# Side-chain replacements in an antibody Fv against a Campylobacter helix-turn-helix protein

The target is a helix-turn-helix domain-containing protein from Campylobacter.

Target sequence: MNENYLETKDFLSEKYKKMTLSKEEFAEVLGVSSGTIDNLRRKGKIQSIEVSRYVLFSIEEIAKVVSGVKSLMRFNHTNY

Starting Fv, numbered sequentially along each chain: VH: EVQLVQSGAEVKKPGSSVKVSCKASGGTFSNYYDSWVRQAPGQGLEWMGGITPITGTANYAQKFQGRVTITADESTSTAYMELSSLRSEDTAVYYCARQIIDDENKKIWGQGTLVTVSS VL: NFMLTQPHSVSESPGKTVTISCTRSSGRTDYLYLYWYQQRPGSAPTTVIYRGDKRPSGVPDRFSGSIDSSSNSASLTISGLKTEDEADYYCQSIDKSLDIDVFGGGTKLTVL

Here is the predicted structure of the unmutated complex.
């Protein structure tokens, strides 16, 4: 694990004091809309936990995304 | 476009059961919640329950607990609602609706199924 | 659990604007699961607003949803009213703690 990942994970754990965040909370962490989170889920870019009809995300998954351990972006054809 | 197509109208006697089907066509989503909502003549929409097939979780309105069973066959993208011990006040149009969890929680509705309970 | 309260009926003239309220009696509204449905006479409901303020494809932009957290209410606004907008309108949310749907009682919109 890189140092940025561990620091991010510790920050999120301290701020939220729970092991999973909601879609809305994850969107808030990334500074994007909940619709963006759904697009990322649909494309398989982030992994969720489904309980009933609710979608949750582990602190570990979120920290990987925020710290850059996990790439969200496909390679752009263009610069094209 | 996903469409929900329900089974045809039914006429039932008091004390019997009815099972209504709701089949999705035209698209595929892996994570969705199918709900059942009924409407008696001249009345509002009344939620009965629903199911999330991927988790197998079903939930029910307290009023219908013990009389309604909601199931799903994920391989055919079909949900079922069975209401037992029918009474005349169960005469209603029964709708299914799909919350598409994988697409921003967008909601689509079936065309409705009239169930008439009479002697 | 909570209730969603809507006015029983509203009316307004063609070309004008109407707002239909949906007020939650207790607890915080999760707007991710807040919907507005239109039901014309003899027809199935259709979704006109999802996620509190989003329009599905094909819904005219004269339909809009808004959220007021201070009054714990949502509103459906229809501008440029047309006679075809005459319908019953329902709001719906969820109670996440009980994992149930909660429907408003419905509002009959008359376009005079």
């Amino acid at each position: 694990m890189n140092e940025n990942y561990l620091e991010t994970k510790d920050f999120l754990s301290e701020k939220y004091k729970k092991m999973t965040l909601s879609k809305e909370e994850f969107a808030e962490v990334l500074g994007v809309s909940s619709g963006t989170i759904d697009n990322l889920r649909r494309k398989g870019k982030i992994q969720s936990i489904e309980v009933s009809r609710y979608v949750l995300f582990s602190i570990e998954e979120i920290a990987k995304v925020v710290s850059g351990v996990k790439s969200l972006m496909r390679f752009n054809h263009t610069n094209y | 476009e996903v469409q929900l197509v329900q089974s045809g109208a039914e006429v039932k006697k008091p004390g019997s059961s009815v099972k209504v089907s709701c089949k999705a066509s035209g698209g595929t989503f892996s994570n969705y919640y199918d709900s059942w909502v009924r409407q008696a003549p001249g009345q509002g929409l009344e939620w009965m329950g629903g199911i999330t097939p991927i988790t197998g979780t079903a939930n029910y309105a307290q009023k219908f607990q013990g009389r309604v069973t909601i199931t799903a066959d994920e391989s055919t993208s079909t949900a079922y609602m069975e209401l037992s011990s029918l009474r005349s006040e169960d005469t209603a149009v029964y709708y299914c609706a799909r919350q598409i969890i994988d697409d921003e929680n967008k909601k689509i509705w079936g065309q409705g199924t009239l169930v008439t309970v009479s002697s | 659990n909570f209730m969603l309260t809507q006015p029983h009926s509203v009316s307004e003239s063609p070309g004008k604007t109407v707002t239909i309220s949906c007020t939650r009696s207790s607890g915080r509204t999760d707007y991710l699961y807040l919907y507005w449905y239109q039901q014309r006479p003899g027809s199935a409901p259709t979704t006109v607003i999802y996620r509190g303020d989003k329009r599905p494809s094909g819904v005219p932009d004269r339909f809009s949803g808004s959220i007021d957290s201070s009054s714990n209410s949502a509103s459906l606004t229809i501008s440029g009213l047309k006679t075809e907008d005459e319908a019953d309108y329902y709001c719906q949310s969820i109670d996440k703690s009980l994992d149930i749907d909660v429907f408003g009682g419905g509002t009959k919109l008359t376009v005079l």

All structures and binding effects are computed predictions that await experimental testing.

## CDR-H3 and the flanking loops

Once VH Thr55→Asn, VH Asp103→Trp and VL Leu32→Ala are made, the predicted interaction with the target is severely undermined. In the starting Fv, VH Thr55 rests against target Glu50, VL Leu32 against target Glu24, and VH Asp103 grazes target Asp38 and Arg42. The variant cannot be placed reliably on the target, so its contacts are unknown. The starting Fv remains the working design.

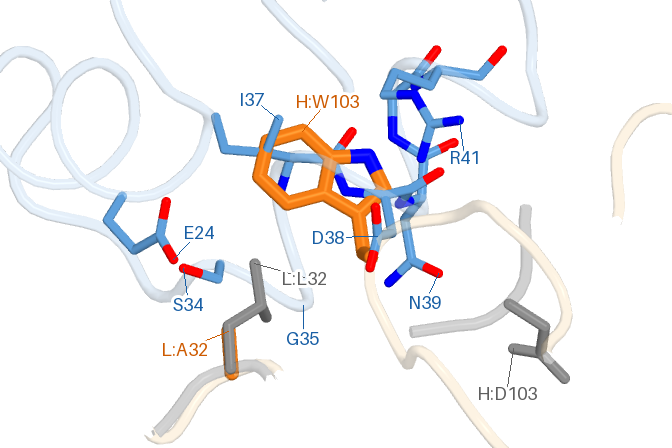
VH Asp103→Trp and VL Leu32→Ala are overlaid on the earlier pose, with old side chains gray, new ones orange and target residues, including Glu24, Asp38 and Arg41, blue. The close-ups each come from a single predicted structure, whose polar contacts are dashed; only those that persist from model to model count as bonds in the text.

The variant combining VH Glu104→Thr and VL Ile94→Thr is predicted to reduce affinity and is set aside. VH Glu104 lies against target Gly35 and hydrogen-bonds through its backbone to target Asp38, while VL Ile94 contacts target Tyr54. No dependable complex emerges, but the smaller threonines may cover the helix or the aromatic ring less well.

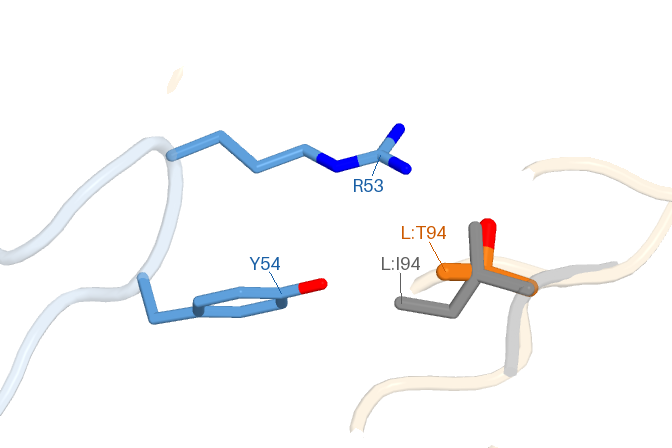
VL Ile94→Thr is superposed on the earlier pose beside target Arg53 and Tyr54.

Consider VH Asn31→His with VH Asp103→Trp, which together worsen modelled binding greatly. Both original residues are peripheral: VH Asn31 brushes target Arg41, Glu50 and Val55, and VH Asp103 skims the target helix. Such faint contacts do not explain the loss, and the variant's binding geometry is unresolved.

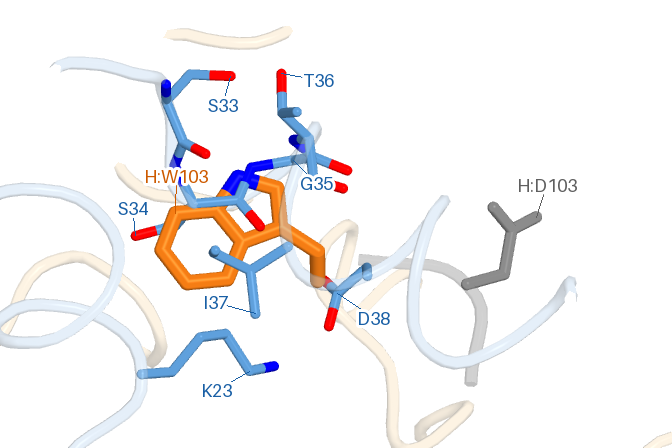
VH Asp103→Trp is laid onto the earlier pose near target Lys23, Gly35 and Asp38.

Once VH Thr55→Asn and VH Asp103→Trp are in the sequence, affinity is expected to be much lower. Asparagine may fit against target Glu50 less well than threonine, although no trustworthy structure separates its effect from the tryptophan's. This is the first variant minus VL Leu32→Ala, so a large loss does not require that alanine.

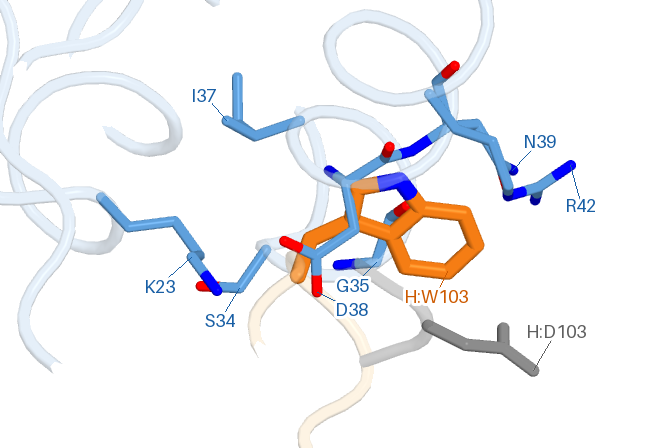
VH Asp103→Trp is overlaid on the earlier pose with target Gly35, Asp38 and Arg42.

## Around target Ser52, Arg53 and Tyr54

With VH Pro53→Leu, VH Ile101→Thr and VL Lys96→Glu made, the computed interaction is greatly weakened. Beforehand, VH Ile101 leans on target Arg53 and VL Lys96 on target Tyr54, while VH Pro53 has no persistent partner. The new arrangement is uncertain. Lost nonpolar surface, the charge reversal or a reshaping of CDR-H2 without its proline could each contribute.

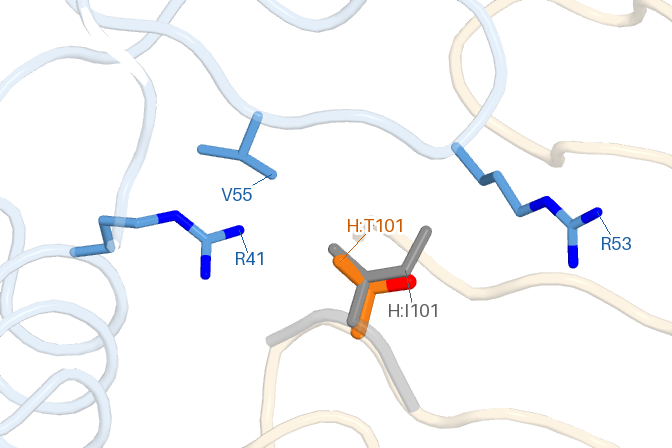
VH Ile101→Thr is superposed on the earlier pose among target Arg41, Arg53 and Val55.

For the Fv in complex with the target, VH Asn31→His, VH Asp103→Trp and VL Tyr33→Trp amount to a predicted affinity-enhancing change. Where asparagine made only glancing contact, VH His31 settles against target Glu50 and Arg53 and hydrogen-bonds to the backbone of target Ser52. VH Gln99 gains a hydrogen bond to target Arg53. VH Trp103 stays marginal, and VL Trp33 meets target Tyr54 as the tyrosine did.

The two VH replacements fare very poorly without VL Tyr33→Trp, so that replacement makes the difference in this background. Its broader ring may seat target Tyr54 better and allow the VH contacts to form. All three replacements enter the working design.

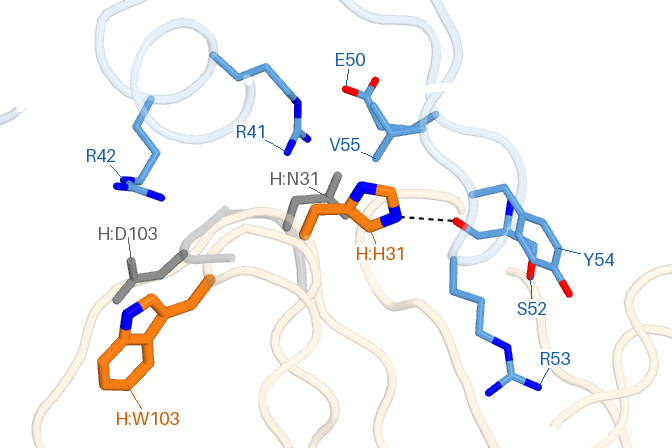
VH Asn31→His and VH Asp103→Trp appear with target Arg42, Glu50, Ser52 and Arg53.

Consider VH Thr52→Leu with VH Trp103→Gly, a pairing that sharply worsens predicted binding. VH Thr52 sits against target Ser52, whereas VH Trp103 only skims target Asp38 and Arg42. The variant has no well-defined placement. Leucine may crowd the target loop, and glycine may make CDR-H3 more flexible.

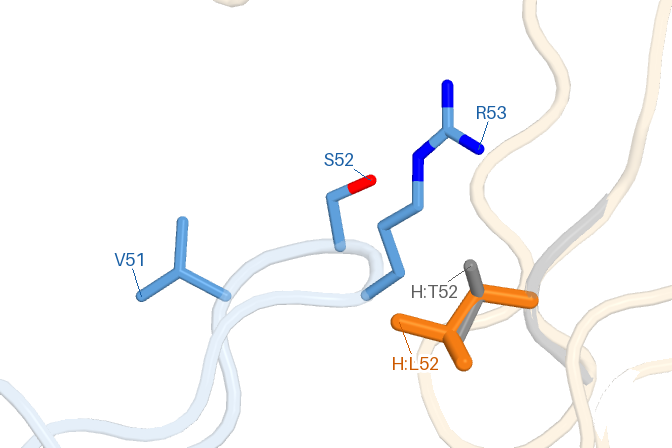
VH Thr52→Leu is laid onto the earlier pose beside target Val51, Ser52 and Arg53.

Once VH Tyr33→Ile, VL Ile94→Met and VL Asp99→Lys are present, computed affinity is far lower. VL Asp99 normally hydrogen-bonds to target Ser52 and Tyr54 and forms a salt bridge with target Arg53. VH Tyr33 flanks that arginine, and VL Ile94 flanks target Tyr54. Putting a positive lysine beside the arginine is a plausible cause, but the complex is unresolved and the packing changes may also matter.

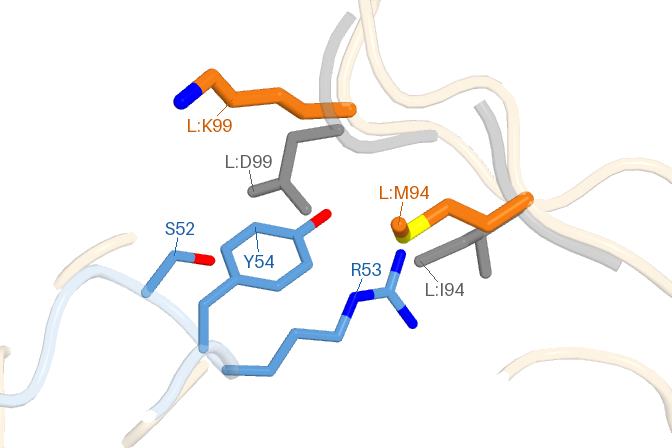
VL Asp99→Lys and VL Ile94→Met are overlaid on the earlier pose at target Ser52, Arg53 and Tyr54.

Once VH Thr55→Ser and VH Ile101→Arg are made, the modelled interaction is strongly undermined. VH Ile101 contacts target Arg53 and hydrogen-bonds through its backbone to target Lys23. VH Arg101 keeps the former contact, redirects the backbone bond to target Arg41 and adds a salt bridge with target Glu50. VH Thr52 also gains a bond to the backbone of target Ser52.

Against these gains, VH Ser55 loses touch with target Glu50, VH His31 releases target Ser52 and Arg53, and VH Gln99 no longer bonds to that arginine. The new salt bridge apparently cannot make up for the disturbance around it, and the working design is unchanged.

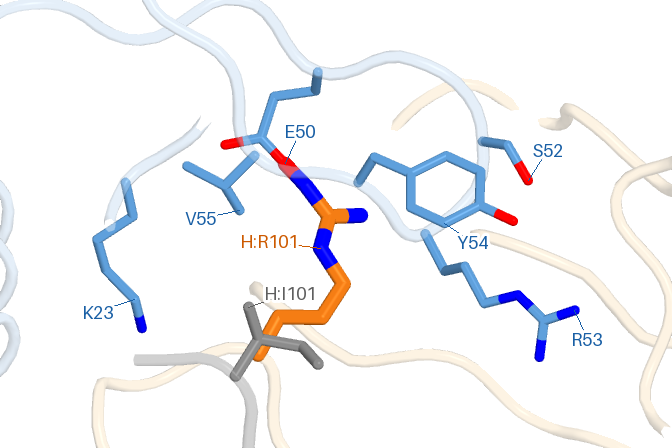
VH Ile101→Arg is shown with target Lys23, Glu50 and Arg53.

The VH Tyr33→Gly and VH Thr52→Gln variant is predicted to be strongly affinity-reducing. The original side chains lie against target Arg53 and Ser52, respectively, and the new contacts cannot be assigned. Glycine removes the aromatic surface beside the arginine, while glutamine, like leucine, may be too large for the threonine's place.

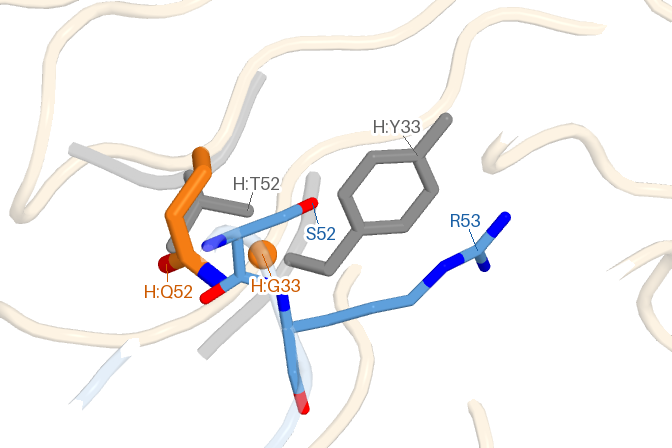
VH Thr52→Gln and VH Tyr33→Gly are superposed on the earlier pose by target Ser52 and Arg53.

## CDR-L1 and CDR-H3

Consider VH Ile101→Thr, VH Asn105→Leu and VL Leu32→Asp, which together worsen computed binding. VH Thr101 loses isoleucine's contact with target Arg53, and its backbone bond moves from target Lys23 to Arg41. VH position 105 trades a faint contact with target Lys23 for one with target Val55. Where leucine rested on target Glu24, VL Asp32 forms a salt bridge with target Lys23 but lies near the acidic target Glu24 and Asp38.

Like charges also meet elsewhere, with VH Asp102 near target Glu50 and VL Asp30 near target Glu24. VH Glu104 gains a salt bridge with target Arg42 but loses its bond to the backbone of target Gly35. VH Thr55 leaves target Glu50, and VH Asp102 loses its backbone bond to target Arg42. The cost seems to be spread across a shifted interface.

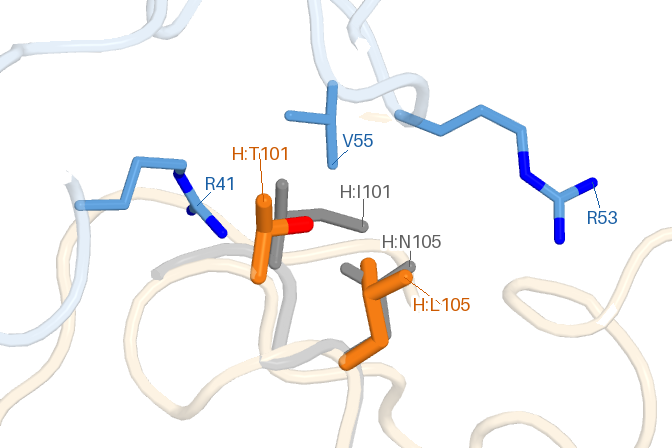
VH Ile101→Thr and VH Asn105→Leu appear near target Arg41, Arg53 and Val55, with the old binder laid onto the new pose.

Once VH Trp103→Arg and VL Leu32→Glu are in the sequence, expected affinity is about the same. VH Arg103 lies against target Arg42, which tryptophan only grazed, and VL Glu32 keeps the contact with target Glu24. VH Thr52 gains a hydrogen bond to the backbone of target Arg53. Both replacements pair like charges, but long, flexible side chains may ease the repulsion, or the new bond may offset it. Neither is carried forward.

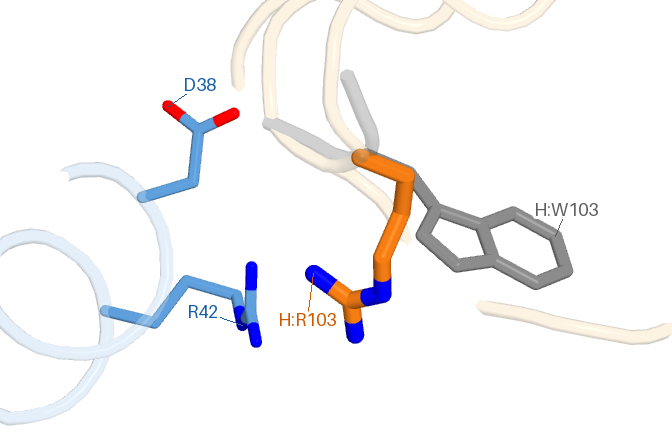
VH Trp103→Arg is shown beside target Asp38 and Arg42.

Once VH Gln99→Phe and VL Leu32→Ala are made, the predicted interaction is strengthened. VH Phe99 gives up glutamine's hydrogen bond to target Arg53 and scarcely reaches it, while VL Ala32 still meets target Glu24. The gains lie elsewhere: VH Thr52 bonds to the backbone of target Arg53, VH Ile54 contacts target Glu50, and VH Asn105 hydrogen-bonds to target Lys23. The pair may let neighbouring loops settle more closely, though neither replacement can be credited alone. Both join the working design.

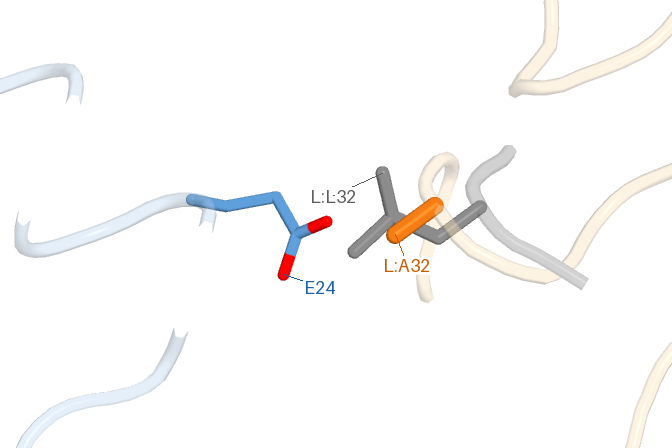
VL Leu32→Ala is shown next to target Glu24.

## Polar contacts with the target loop and helices

Consider VH His31→Leu with VH Thr52→Leu, which are expected to make binding much worse. The histidine and threonine hydrogen-bond to the target backbone at Ser52 and Arg53, respectively. Although the new complex is poorly defined, leucine side chains can make neither bond, which suggests that added hydrophobic surface is a poor substitute here.

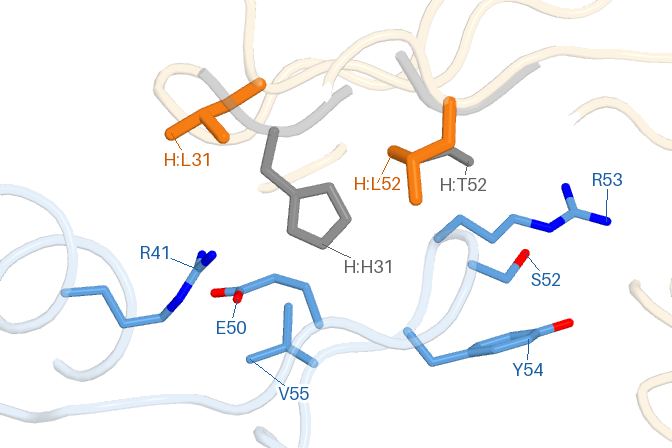
VH His31→Leu and VH Thr52→Leu are overlaid on the earlier pose near target Glu50, Ser52 and Arg53.

With VL Arg51→Gln, VL Ile100→Val and VL Asp101→Lys in place, modelled affinity is far lower. VL Arg51 makes a salt bridge with target Glu24 and a hydrogen bond to target Ser34. VL Asp101 pairs with target Arg53, which VL Ile100 only brushes. No reliable geometry results, but neutralizing one paired charge and reversing another seems a likelier cause than the conservative valine.

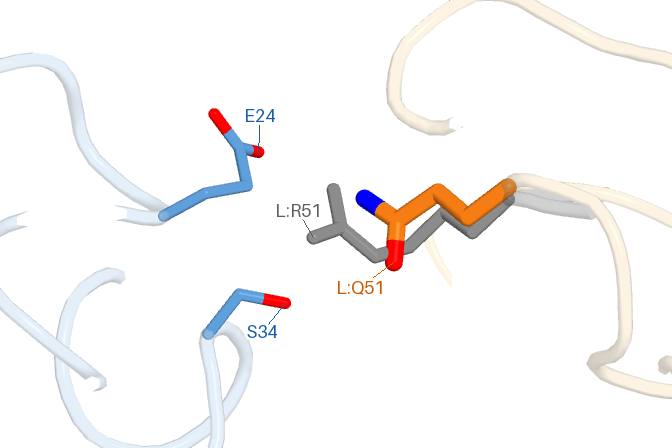
VL Arg51→Gln is laid onto the earlier pose with target Glu24 and Ser34.

The variant carrying VH Ile54→Leu, VH Asp102→Glu and VL Asp101→Gln is computed to reduce affinity greatly. VH Ile54 contacts target Glu50, while VH Asp102 forms a salt bridge with target Arg41 and a backbone hydrogen bond to target Arg42. Glutamine removes the charge that pairs VL Asp101 with target Arg53, and the conservative VH replacements still alter shape and reach. The complex is too uncertain to distinguish these effects.

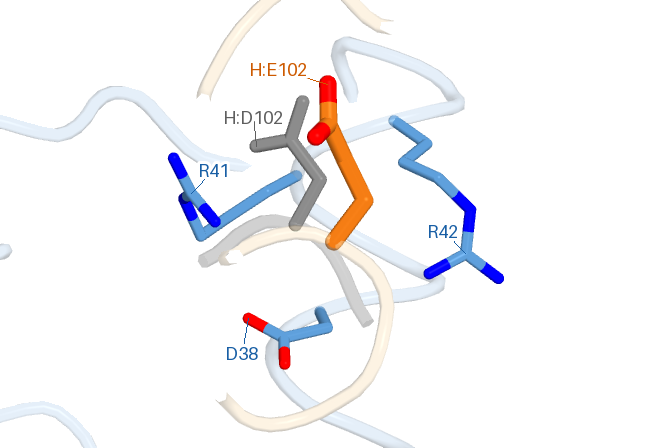
VH Asp102→Glu is superposed on the earlier pose beside target Asp38, Arg41 and Arg42.

## The whole interface

The best design carries VH Asn31→His, Gln99→Phe and Asp103→Trp, together with VL Leu32→Ala and Tyr33→Trp. It is predicted to bind far better than the starting Fv, and its interface is modelled with moderate confidence.

Final Fv: VH: EVQLVQSGAEVKKPGSSVKVSCKASGGTFSHYYDSWVRQAPGQGLEWMGGITPITGTANYAQKFQGRVTITADESTSTAYMELSSLRSEDTAVYYCARFIIDWENKKIWGQGTLVTVSS VL: NFMLTQPHSVSESPGKTVTISCTRSSGRTDYAWLYWYQQRPGSAPTTVIYRGDKRPSGVPDRFSGSIDSSSNSASLTISGLKTEDEADYYCQSIDKSLDIDVFGGGTKLTVL

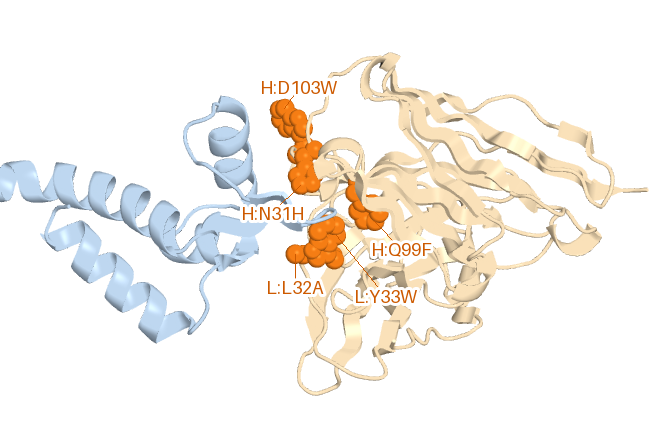
The final complex is shown with the target pale blue, the binder pale orange and side chains that differ from the start as orange spheres.

The predictions favor a binder that surrounds target Ser52, Arg53 and Tyr54 with acidic, aromatic and hydrogen-bonding groups. VL Asp99 and Asp101 pair with the arginine, VH Tyr33 and VL Trp33 supply rings, and VH His31 and Thr52 bond to the target backbone. VL Ile94 and Lys96 cover target Tyr54, while VH Ile54 and Thr55 offer branched side chains to target Glu50. Along the helices, the favored contacts match VH Asp102 with target Arg41, VH Glu104 with target Gly35 and VL Arg51 with target Glu24.

VH position 103 and VL position 32 appear more permissive, with a small VL Ala32 doing well alongside VH Phe99. Because replacements come in groups, the cautions are inferences: the predictions disfavor removing or reversing the charges facing target Arg53, enlarging VH Thr52, stripping the ring from VH Tyr33, and making VH Ile101 polar or charged.